# Side-chain requirements for a minibinder against a halobacterial HxlR-type domain

The site posed a problem of mixed chemistry: its helices and loops set nonpolar side chains among acidic residues and backbone polar groups, and a binder had to cover the former without burying the latter unpaired. The target was an HTH hxlR-type domain-containing protein from Halobacteria, and the binder a 73-residue, three-helix protein. All structures and effects on binding were computational estimates, and none was measured.

Target sequence: MCNCDTPMSVEANSFADEPTGLADAIDLAKTPSREREENLLTGMSAVIGRKWHPVIVRQLLEGGPSGFSELKEQIDGISGKVLSENLKDLEGHQIVERRTVSTRPHRVEYSLTEPGRELEPMITAMREWGREYLHT

Starting binder: SASDILEELVAFMLNMLEVVEKNPDPKKIKLAKKFVKAFKKFLKKYDVKDKELKEDLEDMADEFLELLDELEQ

Here is the predicted structure of the unmutated complex.
Amino acid sequence: MCNCDTPMSVEANSFADEPTGLADAIDLAKTPSREREENLLTGMSAVIGRKWHPVIVRQLLEGGPSGFSELKEQIDGISGKVLSENLKDLEGHQIVERRTVSTRPHRVEYSLTEPGRELEPMITAMREWGREYLHT
Amino acid sequence: SASDILEELVAFMLNMLEVVEKNPDPKKIKLAKKFVKAFKKFLKKYDVKDKELKEDLEDMADEFLELLDELEQ
Repeated sequence: MCNCDTPMSVEANSFADEPTGLADAIDLAKTPSREREENLLTGMSAVIGRKWHPVIVRQLLEGGPSGFSELKEQIDGISGKVLSENLKDLEGHQIVERRTVSTRPHRVEYSLTEPGRELEPMITAMREWGREYLHT
Repeated sequence: SASDILEELVAFMLNMLEVVEKNPDPKKIKLAKKFVKAFKKFLKKYDVKDKELKEDLEDMADEFLELLDELEQ
């Protein structure tokens, strides 16, 4: 499979600069079983291996809308740099929203979006799956 | 490089289904059903720019639930 130098005949590709990864996931569904297994294991670890994403999501689910300093204090061991990077990534993926609560003083709060609230049950299932998969 | 959350969820869902198809296990089937149901709710709320792709993913999730229901029997 080669993504480079392939002629682009569909206008949708010129408008969508993000979803090449999604097309790859669909192509994975069509690959031979051995090749698919290797790729699926890589995808599985990519979500579980993002150490701070599930922690931040869970904290926002339990605690509700929170400011940056509040989150940093509540999430043991996270640096401000790492927290900032993870929040930006989660915001870019529509999982977290950032709102100016407005007026004086100027405050920003982070909260889960509607899809963000659905992500936690999937993360939980992934963790349980890891335990069950290893013992099959 | 950052991966798309949607791609990661789809890849994991496909892994679960391949595993349970080869060796149906009630606990794994139950977990897979929970994941696919949550994925459908996520997909309904998540802004997928390509509407045709979103529809294809919704159809795929429905097919997976049907398969899981059959394996559970």

Each variant was built on, and compared with, the best design up to that point, termed the parent sequence. Replacements always refer to the binder.

## 1. F12I/K41R

In comparison to the parent sequence, the binder carrying F12I/K41R showed a predicted gain in affinity. On helix 1, F12 had lain against target M44, M126 and W129, whereas the smaller I12 met I48 and M126. On helix 2, K41 had only grazed target E118, but R41 formed a salt bridge with it. The pose shifted, and binder E8 gained a hydrogen bond to the backbone of target A46. Either replacement may have been responsible, and both were carried forward.

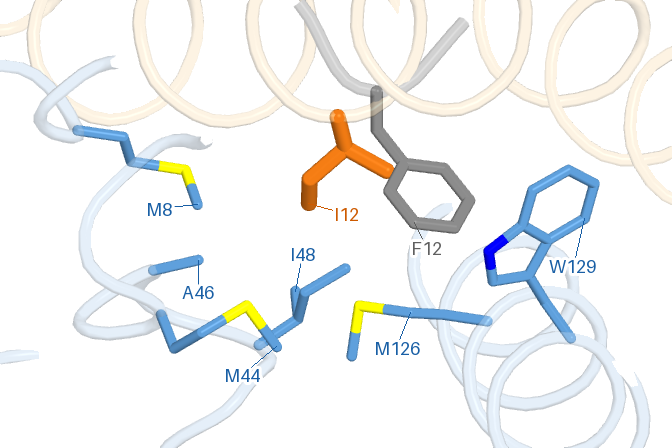
F12I near target M44, I48, M126 and W129, with the old side chain gray, the new one orange and target residues blue. Dashes in these pictures mark polar contacts in a single prediction; the text goes by what most predictions agree on, which may be fewer bonds.

## 2. L31N/A38L

Modelling of L31N/A38L placed it far below the parent sequence, with no reliable pose. On helix 2, L31 had covered target E128, W129 and E132, while A38 lay at the edge of P121 and M122. Asparagine may have been too polar for the first position, or leucine too bulky for the second.

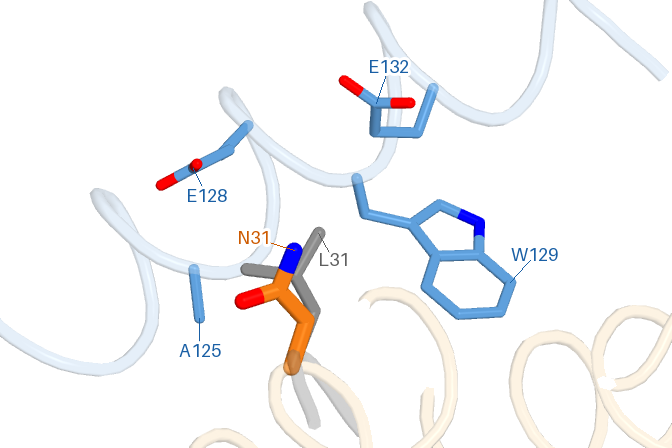
L31N, superimposed on the parent's pose, beside target E128, W129 and E132.

## 3. I5T

Introducing I5T raised the predicted affinity. On helix 1, I5 had touched target V47 and I95; threonine kept V47 and hydrogen-bonded to H93. Binder E8 also reached the backbone of target G49, and binder L9 met target I48, suggesting that the helix sat better against this loop. T5 was retained.

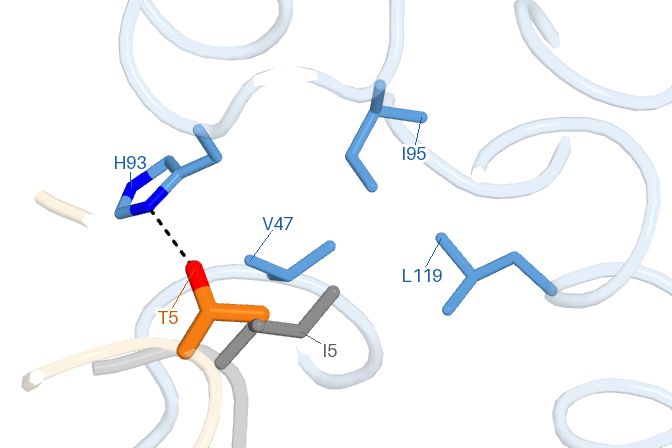
I5T beside target V47, H93 and I95.

## 4. T5L/L14G

With T5L/L14G included, the binder was predicted to outbind the parent sequence. Leucine gave up the hydrogen bond to target H93 and regained I95, so that bond appeared dispensable. Further along helix 1, glycine lost the contact of L14 with target L28, while binder F64 came to rest on target A29. The two contributions could not be separated, and both replacements entered the parent sequence.

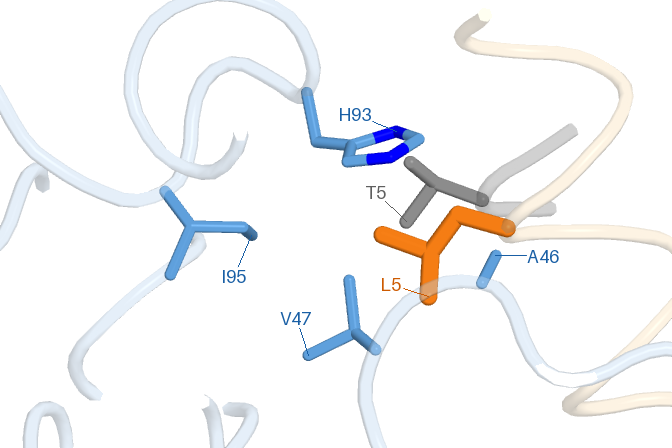
T5L beside target V47, H93 and I95.

## 5. K28Y/D47E

K28Y/D47E produced looser predicted binding than the parent sequence. On helix 2, tyrosine exchanged the salt bridge between K28 and target E38 for packing and backbone hydrogen bonds at target E132 and Y133. In the following loop, E47 lost the hydrogen bond that the D47 backbone had made to target Q94. The new contacts apparently did not repay these losses.

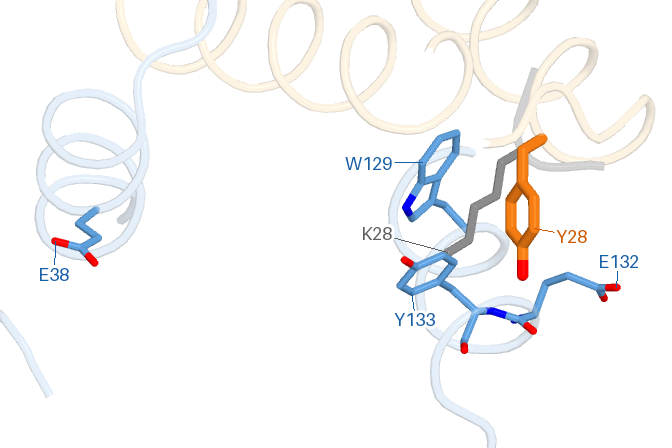
K28Y among target E38, W129, E132 and Y133.

## 6. L31I

With L31I applied, binding was predicted to be reduced. Isoleucine preserved the contacts with target E128 and W129 and added A125, so the contacts did not explain the decline. Its β-branched side chain may have suited the helix less well.

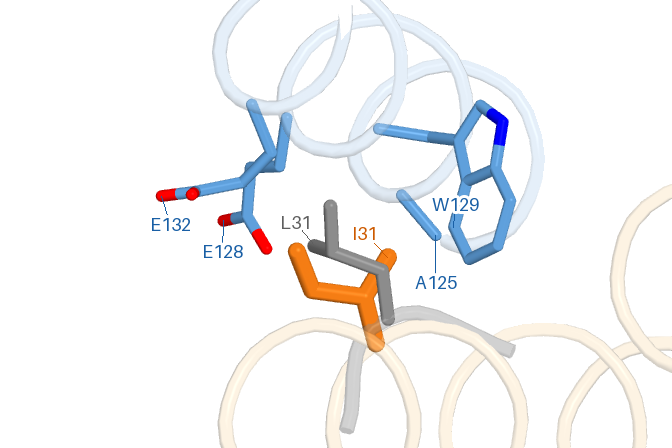
L31I beside target A125, E128 and W129.

## 7. L9R

The binder carrying L9R showed a large predicted loss of affinity and could not be placed with confidence. L9, on helix 1, had nestled among target I48, L119 and M122. These nonpolar residues offered a charge no partner, which probably made arginine costly to bury.

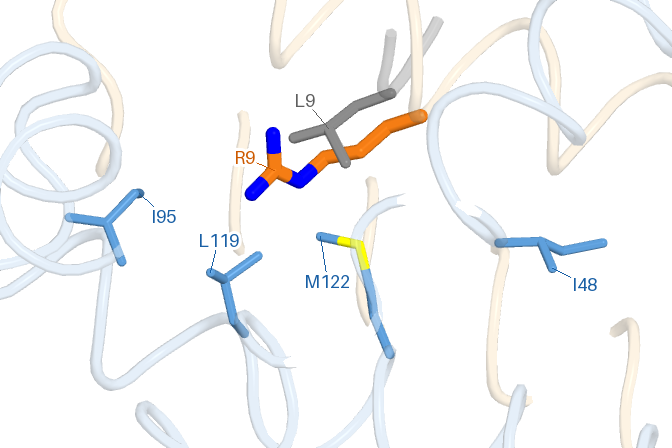
L9R among target I48, L119 and M122.

## 8. F35G

Modelling of F35G put it far below the parent sequence and yielded no dependable pose. From helix 2, F35 had spanned target I48, M122, A125 and M126. Glycine presumably left this hydrophobic patch uncovered and may also have destabilized the helix.

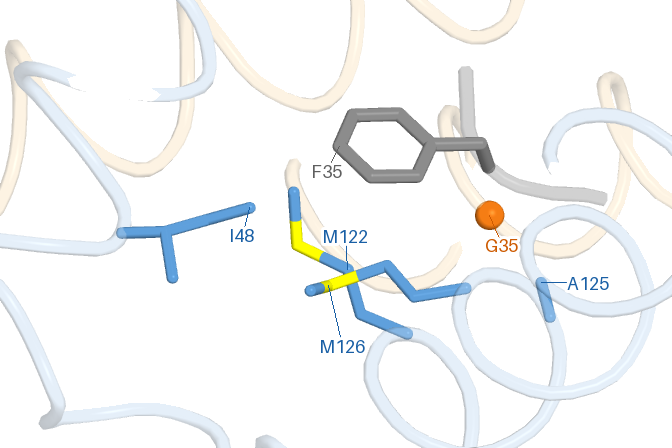
F35G facing target I48, M122, A125 and M126.

## 9. E8Y/Y46N

Introducing E8Y/Y46N sharply lowered the predicted affinity. E8 had hydrogen-bonded to the target backbone from A46 to G49, an arrangement well suited to a carboxylate; tyrosine merely leaned on V47, R50 and P54. The loop residue Y46 had bonded to the backbone of target H93 and covered Q94 and P115, whereas asparagine made no lasting contact. The pose moved, and either loss may have been decisive.

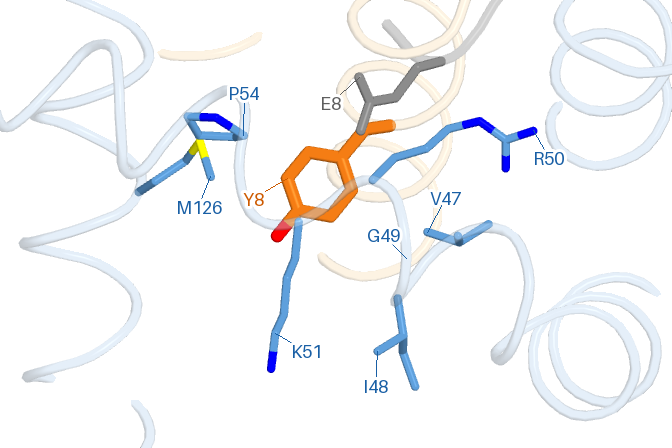
E8Y near target V47, G49, R50 and P54.

## 10. M16V

With M16V included, the binder was predicted to underperform the parent sequence. On helix 1, methionine had bridged target L40 and W129. Valine kept W129 and touched M126 but lost L40, suggesting that the longer, flexible side chain was needed to reach the target loop.

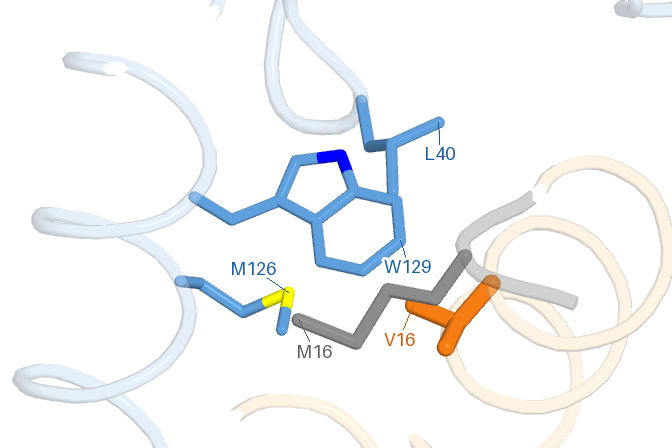
M16V beside target L40, M126 and W129.

## 11. L31F/R41Q

L31F/R41Q produced much looser predicted binding. Phenylalanine added target E132 to the contacts of L31, but neutral glutamine lost the salt bridge to target E118. Binder F35 also parted from target I48. Extra bulk, lost charge or both could have been responsible.

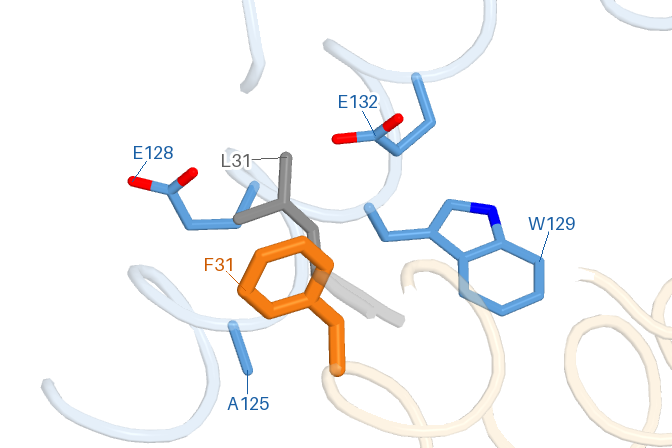
L31F beside target E128, W129 and E132.

## 12. N15S/K28L

With N15S/K28L applied, modelled binding was reduced. On helix 1, the shorter serine lost the hydrogen bond from N15 to the backbone of target L40. Leucine at 28 lay against target W129, E132 and Y133 but could not pair with E38. As in variant 5, broader packing apparently failed to offset two lost polar interactions.

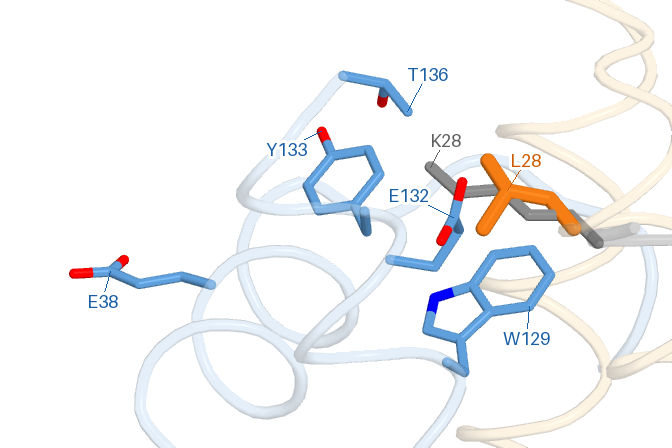
K28L among target E38, W129, E132 and Y133.

## 13. E7H

The binder carrying E7H showed essentially no change in predicted affinity. Histidine kept the contacts of this helix 1 position with target A25 and M44 and added L22. The acidic charge therefore seemed unimportant, and the parent sequence stood.

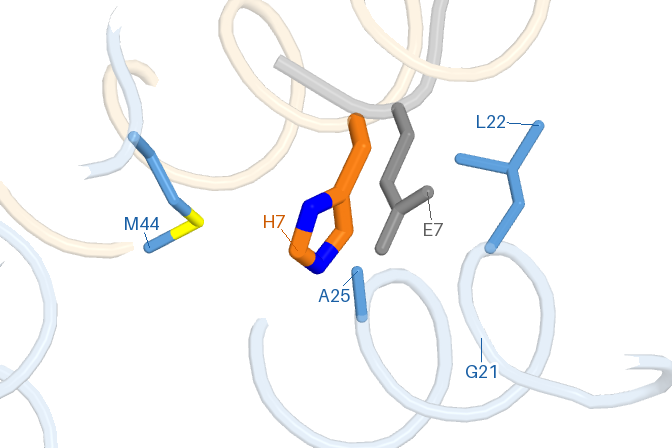
E7H beside target L22, A25 and M44.

## 14. L5M/E63D

Modelling of L5M/E63D placed it far below the parent sequence. Methionine retained target V47 and I95 and added H93. On helix 3, aspartate, one methylene shorter than glutamate, lost the salt bridge to target K30. This was the more visible defect, although a cost from methionine could not be excluded.

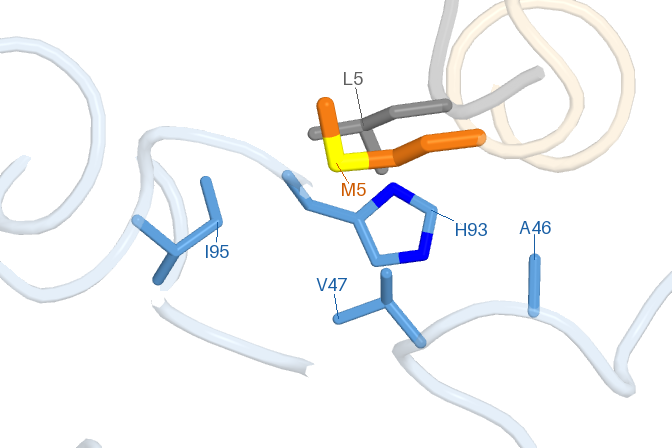
L5M beside target V47, H93 and I95.

## 15. L53I

Introducing L53I left the predicted affinity about the same. Both isomers rested on target L22 from helix 3, so this contact seemed indifferent to branching. The replacement was not adopted.

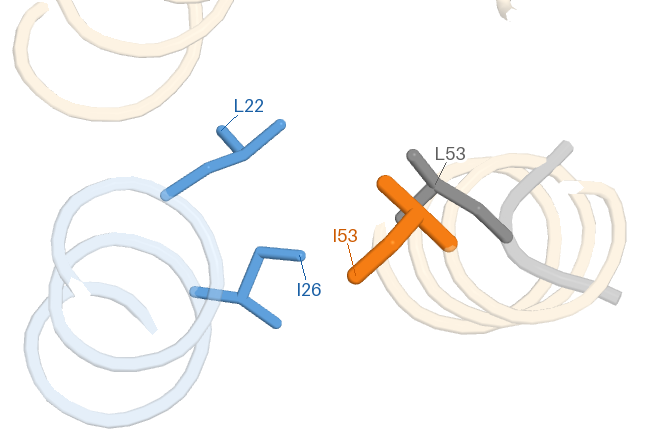
L53I near target L22 and I26.

## 16. R41K/L57V

With R41K/L57V included, the binder was expected to bind less well than the parent sequence. Lysine touched target E118 without the salt bridge, consistent with variant 1, while valine on helix 3 kept target I26 and added L22. Binder I12 and F35 both lost target I48. Arginine's longer reach may have mattered, but its effect was not isolated.

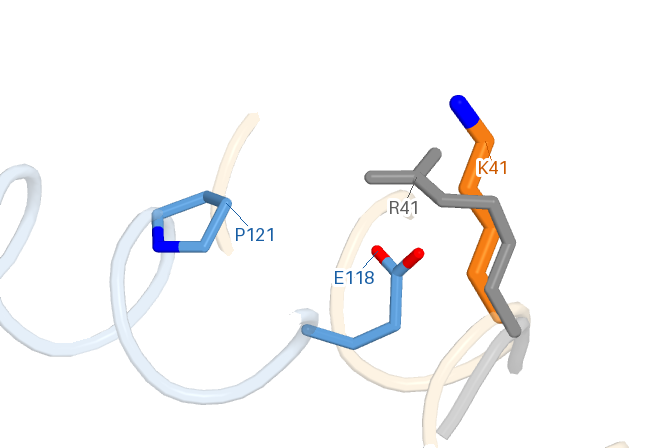
R41K near target E118 and P121.

## 17. V19I/F35Y

V19I/F35Y produced looser predicted binding. On helix 1, isoleucine kept target W129 and added E37. Tyrosine still covered target M122, A125 and M126 but lost I48. Its hydroxyl may have been unwelcome in this nonpolar patch, though I19 could also have contributed.

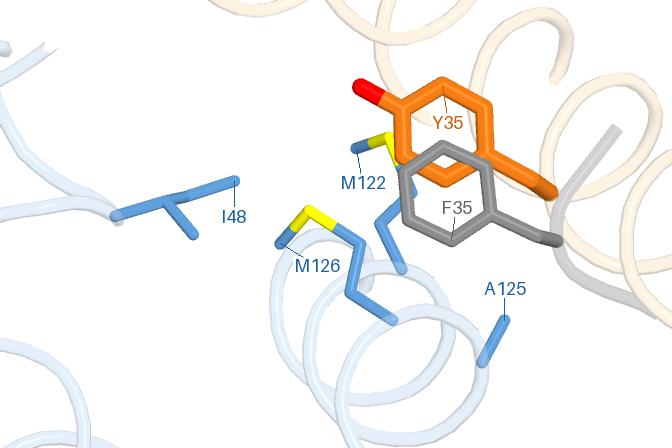
F35Y facing target I48, M122, A125 and M126.

## Requirements of the site

The best design came from variant 4 and differed from the start by I5L/F12I/L14G/K41R. It was predicted to bind far better than the starting binder, with a confidently modelled interface.

Final binder: SASDLLEELVAIMGNMLEVVEKNPDPKKIKLAKKFVKAFKRFLKKYDVKDKELKEDLEDMADEFLELLDELEQ

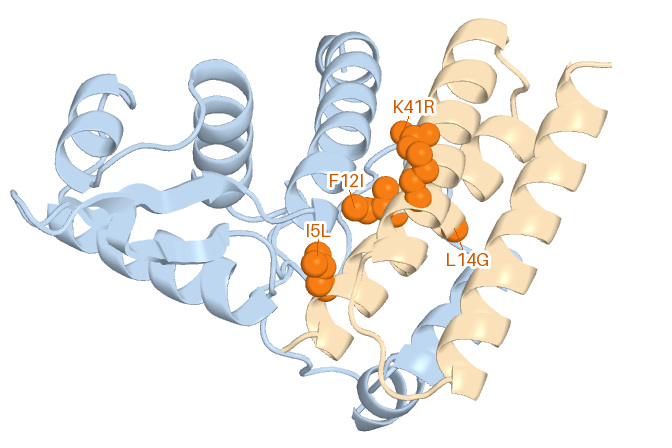
The final complex, with the target pale blue, the binder pale orange and side chains that differ from the start as orange spheres.

The predictions favored a hydrophobic center, with binder L9, I12 and F35 gathered around target I48, M122 and M126, and binder M16 and L31 against target W129. Single replacements gave the clearest evidence, arguing against arginine at 9, glycine at 35, valine at 16 and isoleucine at 31. Binder F42 covered target I95, P115 and M122 but was never varied.

Around this center, the predictions favored polar side chains able to reach specific partners, although the evidence came from paired replacements. Binder E8, N15 and Y46 bonded to the backbone of target loops, and binder K28, R41 and E63 paired with target E38, E118 and K30, respectively. Binder positions 7 and 53 tolerated the changes tried, and position 5 accepted threonine or leucine. Overall, the predictions weighed against burying charge, hollowing out the center, or trading these polar links for additional packing.